# Designing a minibinder against Hfq

The target is Hfq, an RNA-binding protein from Clostridium perfringens. The site centres on a strand that pairs with the third strand of a 79-residue minibinder.

Target sequence: MNKSINNLQDIFLNNARKERIPVTIFLVNGVQLKGIVKGFDSFTVVLDSDGKQQLVYKHAISTVSPAKPILFNSAQVFDN

Starting binder: GPKLVLTPMTVTIKRKDGTETTFEREIEVEEDEDADERPLTIIAAVRGATEESIEEAIRRAQRHARHWKGEIKLVILEQ

Predicted starting complex, target first:
Amino acid sequence: MNKSINNLQDIFLNNARKERIPVTIFLVNGVQLKGIVKGFDSFTVVLDSDGKQQLVYKHAISTVSPAKPILFNSAQVFDN
Amino acid sequence: GPKLVLTPMTVTIKRKDGTETTFEREIEVEEDEDADERPLTIIAAVRGATEESIEEAIRRAQRHARHWKGEIKLVILEQ
């Protein structure tokens, strides 16, 4: 049975936001956006990059790469 | 109630073949003295850049930009 990908994504994005870890967002067309996650919901991620705010729909994102490891608490991941 | 004003949104369509189309659309936003004035870029993807999918992307972007005071751009990526 597959784990809910939404829980992992939410945990990842929230930890990146709380710790102000810079991320690189790879768009589906190959363009890269770099910045700090300011917020997100089920469909969007808001990135702050050099004073510009970019609201990126998740369906436009291929990969989100953090500048340093995002730490996961096992209870956050496996219990839902 | 809140007063709605028309503000321009620049729309850029980045097509699968590498060509781009840019135009402006006026959208309704709420007049809000406390609104963020920083530039906002909204990035969306569609599976085909049809008139229907483009108009839907514009409507969704308008809802997210409703309380924005500064420059608003929408970039639509065709997959």

The pairing runs through backbone hydrogen bonds to target Gln53, Leu55 and Tyr57. Each step mutates the baseline, meaning the best design so far. All structures and binding effects here are computed predictions, not laboratory measurements.

1. Q: Binder Arg60, in the first helix, hydrogen-bonds to target Tyr57 through its backbone. What comes of changing arginine 60 to glutamate? A: Predicted affinity increases, and this becomes the baseline. The backbone bond persists, so the benefit may come from the reversed charge.

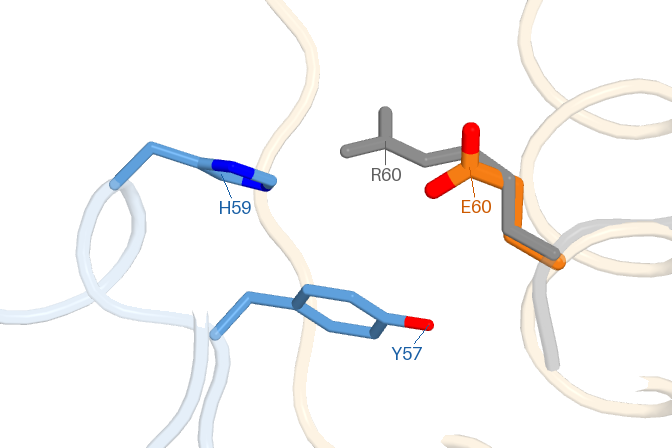
Arginine 60 to glutamate near target Tyr57 and His59, with the old side chain gray, the new one orange and target residues blue. Here and below, any dashes link polar atoms that lie close in one sampled model; the description keeps to bonds found in a majority of the models.

2. Q: Binder Pro39, in a loop, touches target Lys52 and pairs with the Gln53 backbone. What about proline 39 to aspartate? A: It scores about level with the baseline, which stays. Asp39 keeps the backbone bond but loses the Lys52 contact, suggesting that this contact matters little.

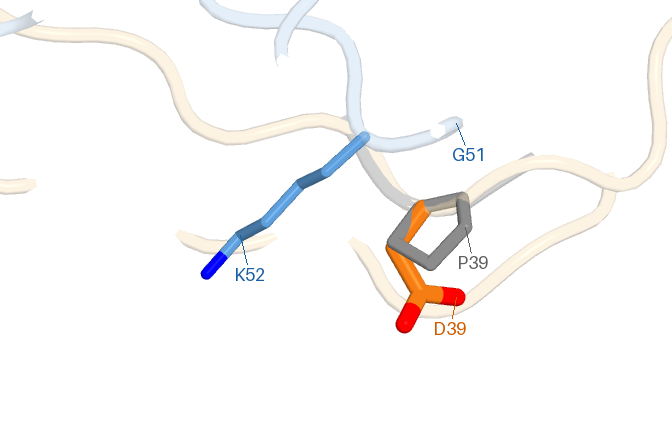
Proline 39 to aspartate, with target Gly51 and Lys52.

3. Q: In the third strand, binder Ala45 nestles against target His59 and Ala60, its backbone bonding to His59. How does alanine 45 to asparagine fare? A: It scores far below the baseline and is dropped. No reliable bound structure emerges; the larger polar side chain probably lacks room.

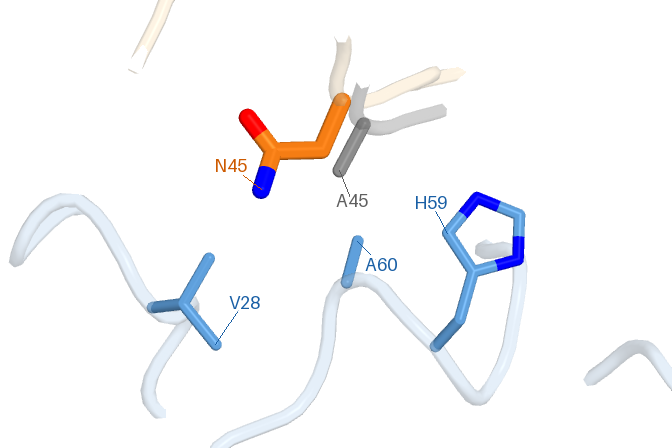
Alanine 45 to asparagine, with target Val28, His59 and Ala60.

4. Q: Binder Thr41, in the same strand, pairs with the backbone of target Gln53 and Leu55. What does threonine 41 to isoleucine do? A: It is predicted to impair binding greatly, so threonine stays. The binder's placement becomes too uncertain to show why.

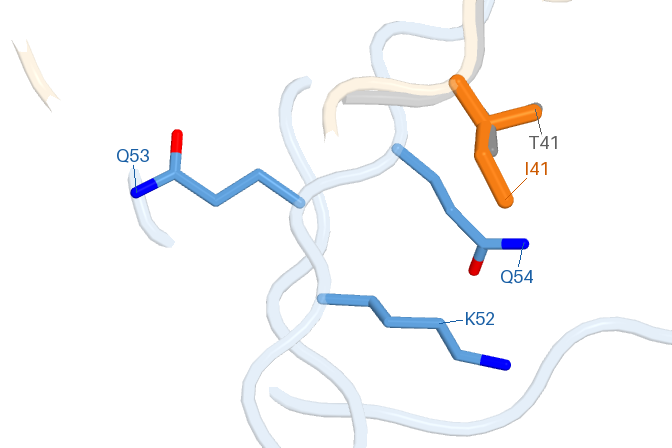
Threonine 41 to isoleucine, with target Lys52, Gln53 and Gln54.

5. Q: Binder Leu77, in the fourth strand, rests on target Leu27, Val28 and Asn29. What follows from leucine 77 to isoleucine? A: The design is predicted to bind more tightly and becomes the baseline. Ile77 touches Leu27 and Asn29; its different branching may fit this partly hydrophobic patch better.

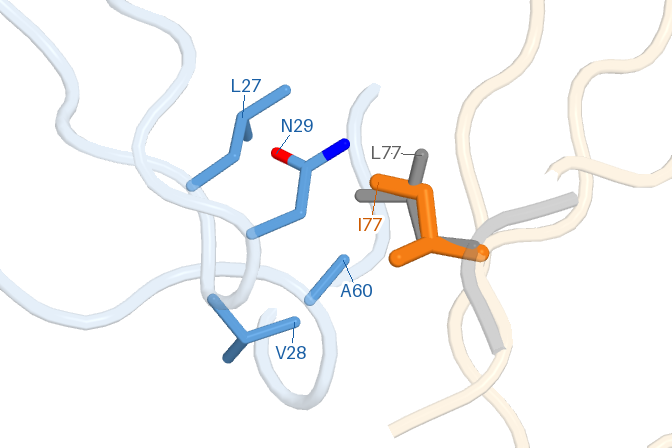
Leucine 77 to isoleucine, with target Leu27, Val28, Asn29 and Ala60.

6. Q: Binder Ile42, in the pairing strand, lies against target Leu55 and Tyr57. How does isoleucine 42 to phenylalanine compare? A: It is inferior by the score and is discarded. The ring reaches the same partners, but binder Trp68 loses contact with target Gln53, hinting that the bulk displaces neighbours.

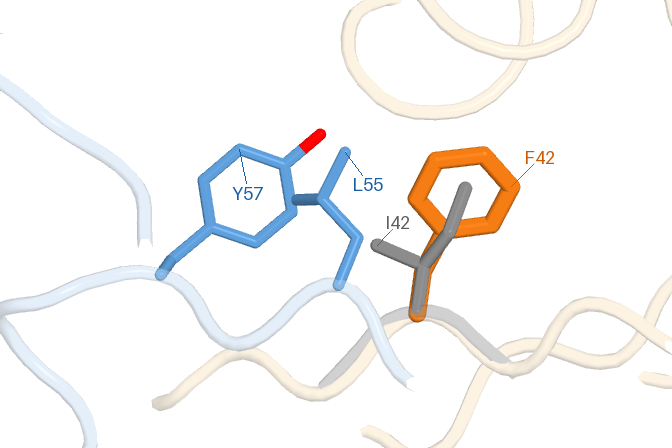
Isoleucine 42 to phenylalanine, with target Leu55 and Tyr57.

7. Q: From the helix, binder His64 touches target Thr44, Leu55 and Tyr57, hydrogen-bonding to the last. What about histidine 64 to threonine? A: Predicted affinity is essentially unchanged, and histidine stays. Thr64 retains the Leu55 contact and the Tyr57 bond, which may be enough. Elsewhere, new packing may offset losses that include binder Arg38's salt bridge to target Asp48.

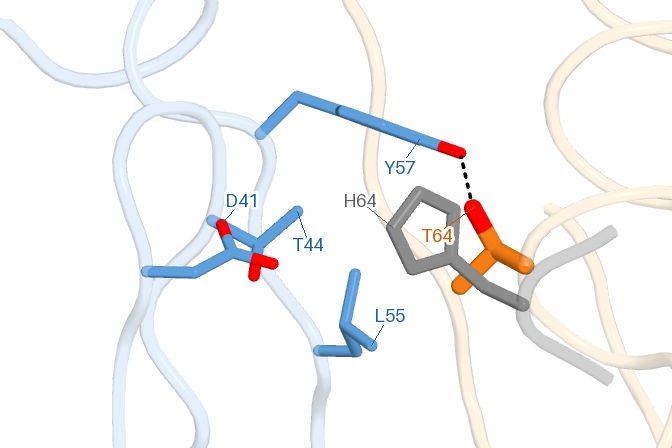
Histidine 64 to threonine, with target Asp41, Thr44, Leu55 and Tyr57.

8. Q: Binder Ala61, also helical, only grazes target Tyr57. What is the effect of alanine 61 to phenylalanine? A: Predicted affinity decreases, and the baseline holds. The Phe61 backbone bonds to Tyr57 and other contacts appear, but binder His64 loses its Tyr57 bond, and packing on target Leu27 and Val28 is reduced. The ring plausibly shifts the binder.

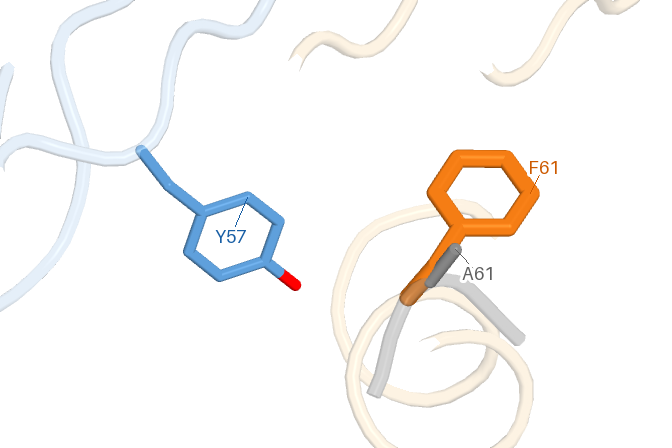
Alanine 61 to phenylalanine, with target Tyr57.

9. Q: Binder Thr41 still pairs with target Gln53 and Leu55. How does threonine 41 to isoleucine fare now that the baseline carries Ile77? A: It scores below the baseline and is set aside. Ile41 keeps the pairing and adds contact with target Gln54, so the contacts do not explain the loss.

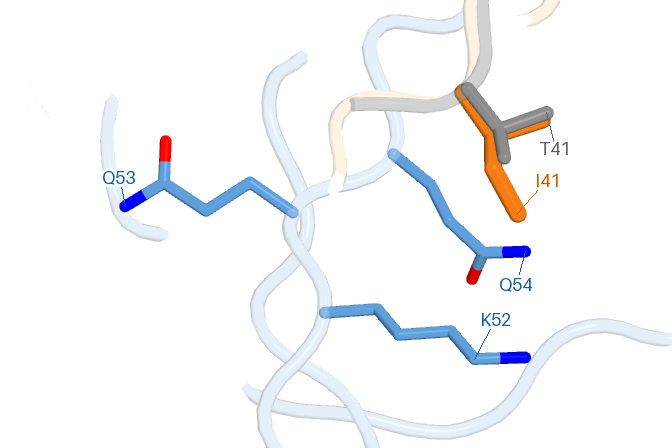
Threonine 41 to isoleucine, beside target Lys52, Gln53 and Gln54.

10. Q: Binder Arg38, in a loop, forms a salt bridge with target Asp48 and leans on Gln53. What does arginine 38 to histidine do? A: The design is predicted to bind more weakly, so arginine remains. His38 makes no lasting contact, and binder Pro39 loses its backbone bond to Gln53. Shorter and mostly uncharged, histidine probably cannot anchor the loop.

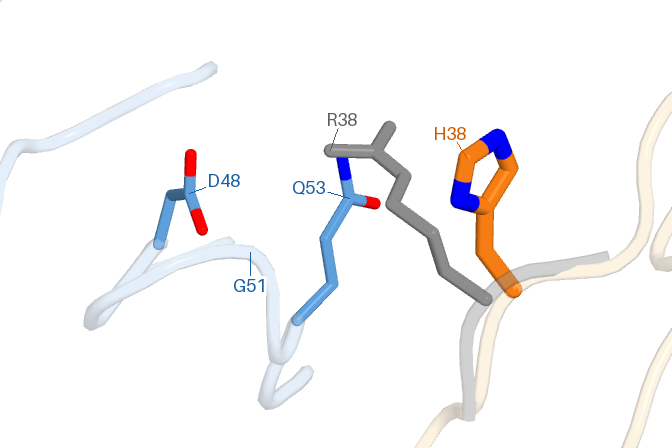
Arginine 38 to histidine, with target Asp48, Gly51 and Gln53.

11. Q: Binder Ile43, in the pairing strand, touches target Leu27, Leu33 and Val56. Binder Ile77 meets target Leu27 and Asn29, and the binder's terminal Gln79 meets target Val28. What happens with isoleucine 43 to tyrosine, isoleucine 77 to threonine and glutamine 79 to leucine together? A: Predicted affinity decreases sharply, and the set is dropped. The complex cannot be modelled with confidence. Polar threonine may suit Leu27 poorly, but no single mutation can be blamed.

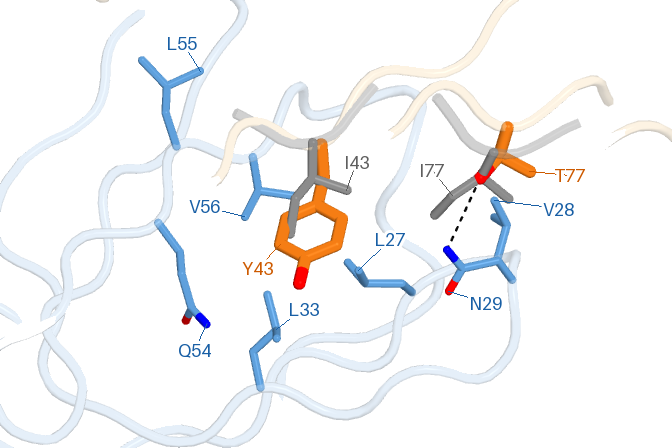
Isoleucine 43 to tyrosine and isoleucine 77 to threonine, with target residues including Leu27, Asn29, Leu33 and Val56.

12. Q: Binder Ala44, in the pairing strand, sits against target Tyr57. What about alanine 44 to glutamine? A: The designs score about the same, and alanine stays. Gln44 also touches Tyr57, while binder Glu60 loses its bond there; the extra length seems to offer no net benefit.

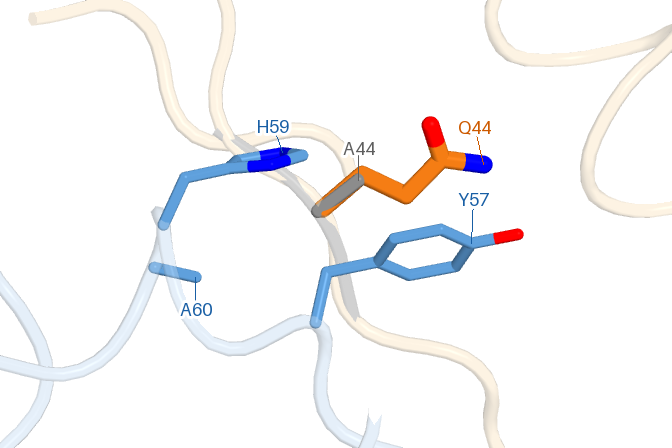
Alanine 44 to glutamine, with target Tyr57, His59 and Ala60.

13. Q: Binder Ile43 contacts target Leu27, Leu33 and Val56, whereas binder Thr50, in a loop, and Lys73, in the fourth strand, have no stable target partners. What comes of combining isoleucine 43 to tyrosine, threonine 50 to serine and lysine 73 to tyrosine? A: The set is predicted to improve binding and becomes the baseline. Tyr43 keeps the packing and backbone bonds and also reaches target Gln54, while Ser50 and Tyr73 remain unengaged. Broader coverage by Tyr43 is a plausible cause, though its effect is not isolated.

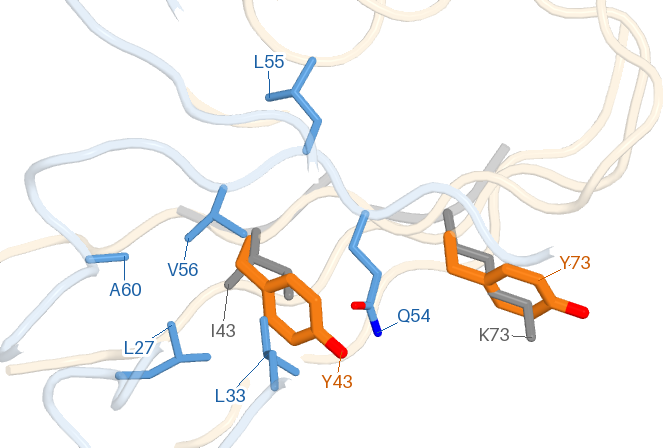
Isoleucine 43 to tyrosine and lysine 73 to tyrosine, with target residues including Leu27, Leu33, Gln54 and Val56.

14. Q: Binder Lys14, in the first strand, just brushes target Asn29. How does lysine 14 to alanine compare? A: It is slightly superior by the score and is carried forward. Ala14 is equally marginal to the interface, leaving the small gain unexplained.

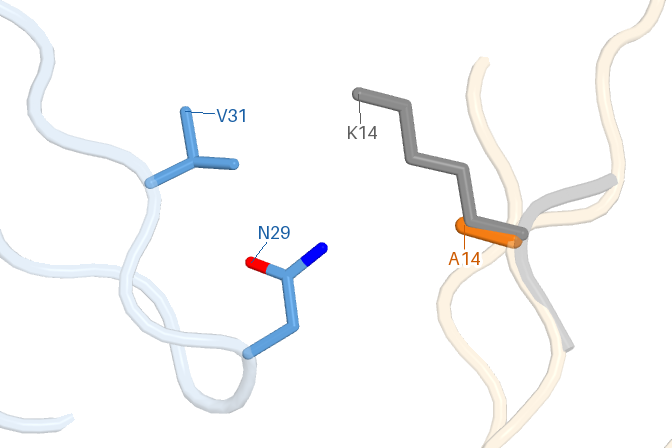
Lysine 14 to alanine, with target Asn29 and Val31.

15. Q: Binder Asp36, in a loop, makes glancing contact with target Gln53. What follows from aspartate 36 to leucine? A: It scores slightly below the baseline and is not kept. Leu36 finds no lasting partner, and binder Arg38 loses its salt bridge to target Asp48. Aspartate may help position this loop.

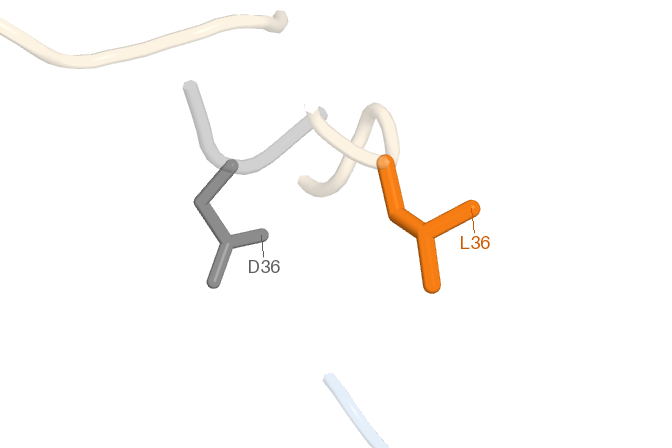
Aspartate 36 to leucine, with the old binder overlaid on the new pose and no target residue near enough to draw.

16. Q: Binder Ala14 lies at the fringe of target Asn29. What does alanine 14 to tyrosine do? A: The design is predicted to bind far more weakly, so alanine stays. Tyr14 still scarcely reaches Asn29, while binder Arg38 loses its salt bridge and binder Trp68 leaves target Gln53. With alanine slightly ahead of lysine and far ahead of tyrosine, bulk here may disturb the binder's fold or seating.

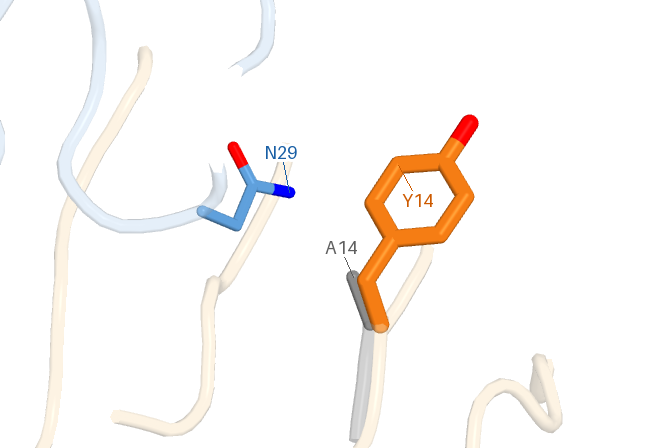
Alanine 14 to tyrosine, with target Asn29.

The best design comes from step 14 and carries Ala14, Tyr43, Ser50, Glu60, Tyr73 and Ile77. It scores far above the start, and its predicted interface is moderately confident.

Final binder: GPKLVLTPMTVTIARKDGTETTFEREIEVEEDEDADERPLTIYAAVRGASEESIEEAIREAQRHARHWKGEIYLVIIEQ

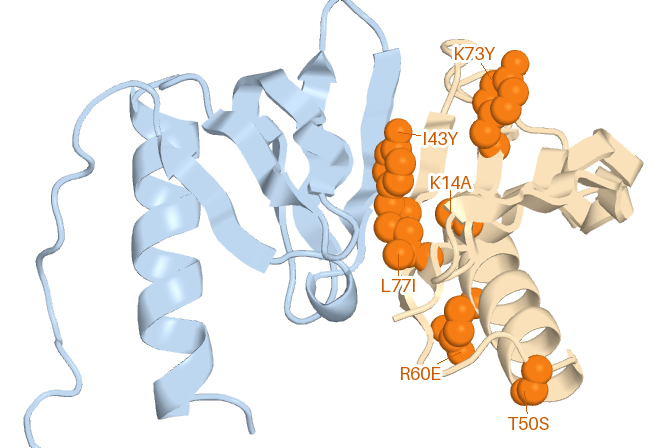
The final complex, with the target pale blue, the binder pale orange and side chains that differ from the start as orange spheres.

The predictions favor a binder whose residues 39 to 43 pair with the backbone of target Gln53, Leu55 and Tyr57. Along that strand they prefer threonine over isoleucine at 41, isoleucine over phenylalanine at 42, and a small alanine at 45. The hydrophobic patch around target Leu27 is best served by binder Ile77 and a large side chain at 43, although tyrosine there is tested only in combination. Binder Arg38 supplies a long, positive partner for target Asp48. In the binder's helix, glutamate is preferred to arginine at 60, and either histidine or threonine at 64 can hydrogen-bond to target Tyr57.

Binder positions 39 and 44 tolerate the polar replacements tried. The predictions argue against added bulk at binder positions 14, 42, 45 and 61, against histidine at 38 and, mildly, against leucine at 36.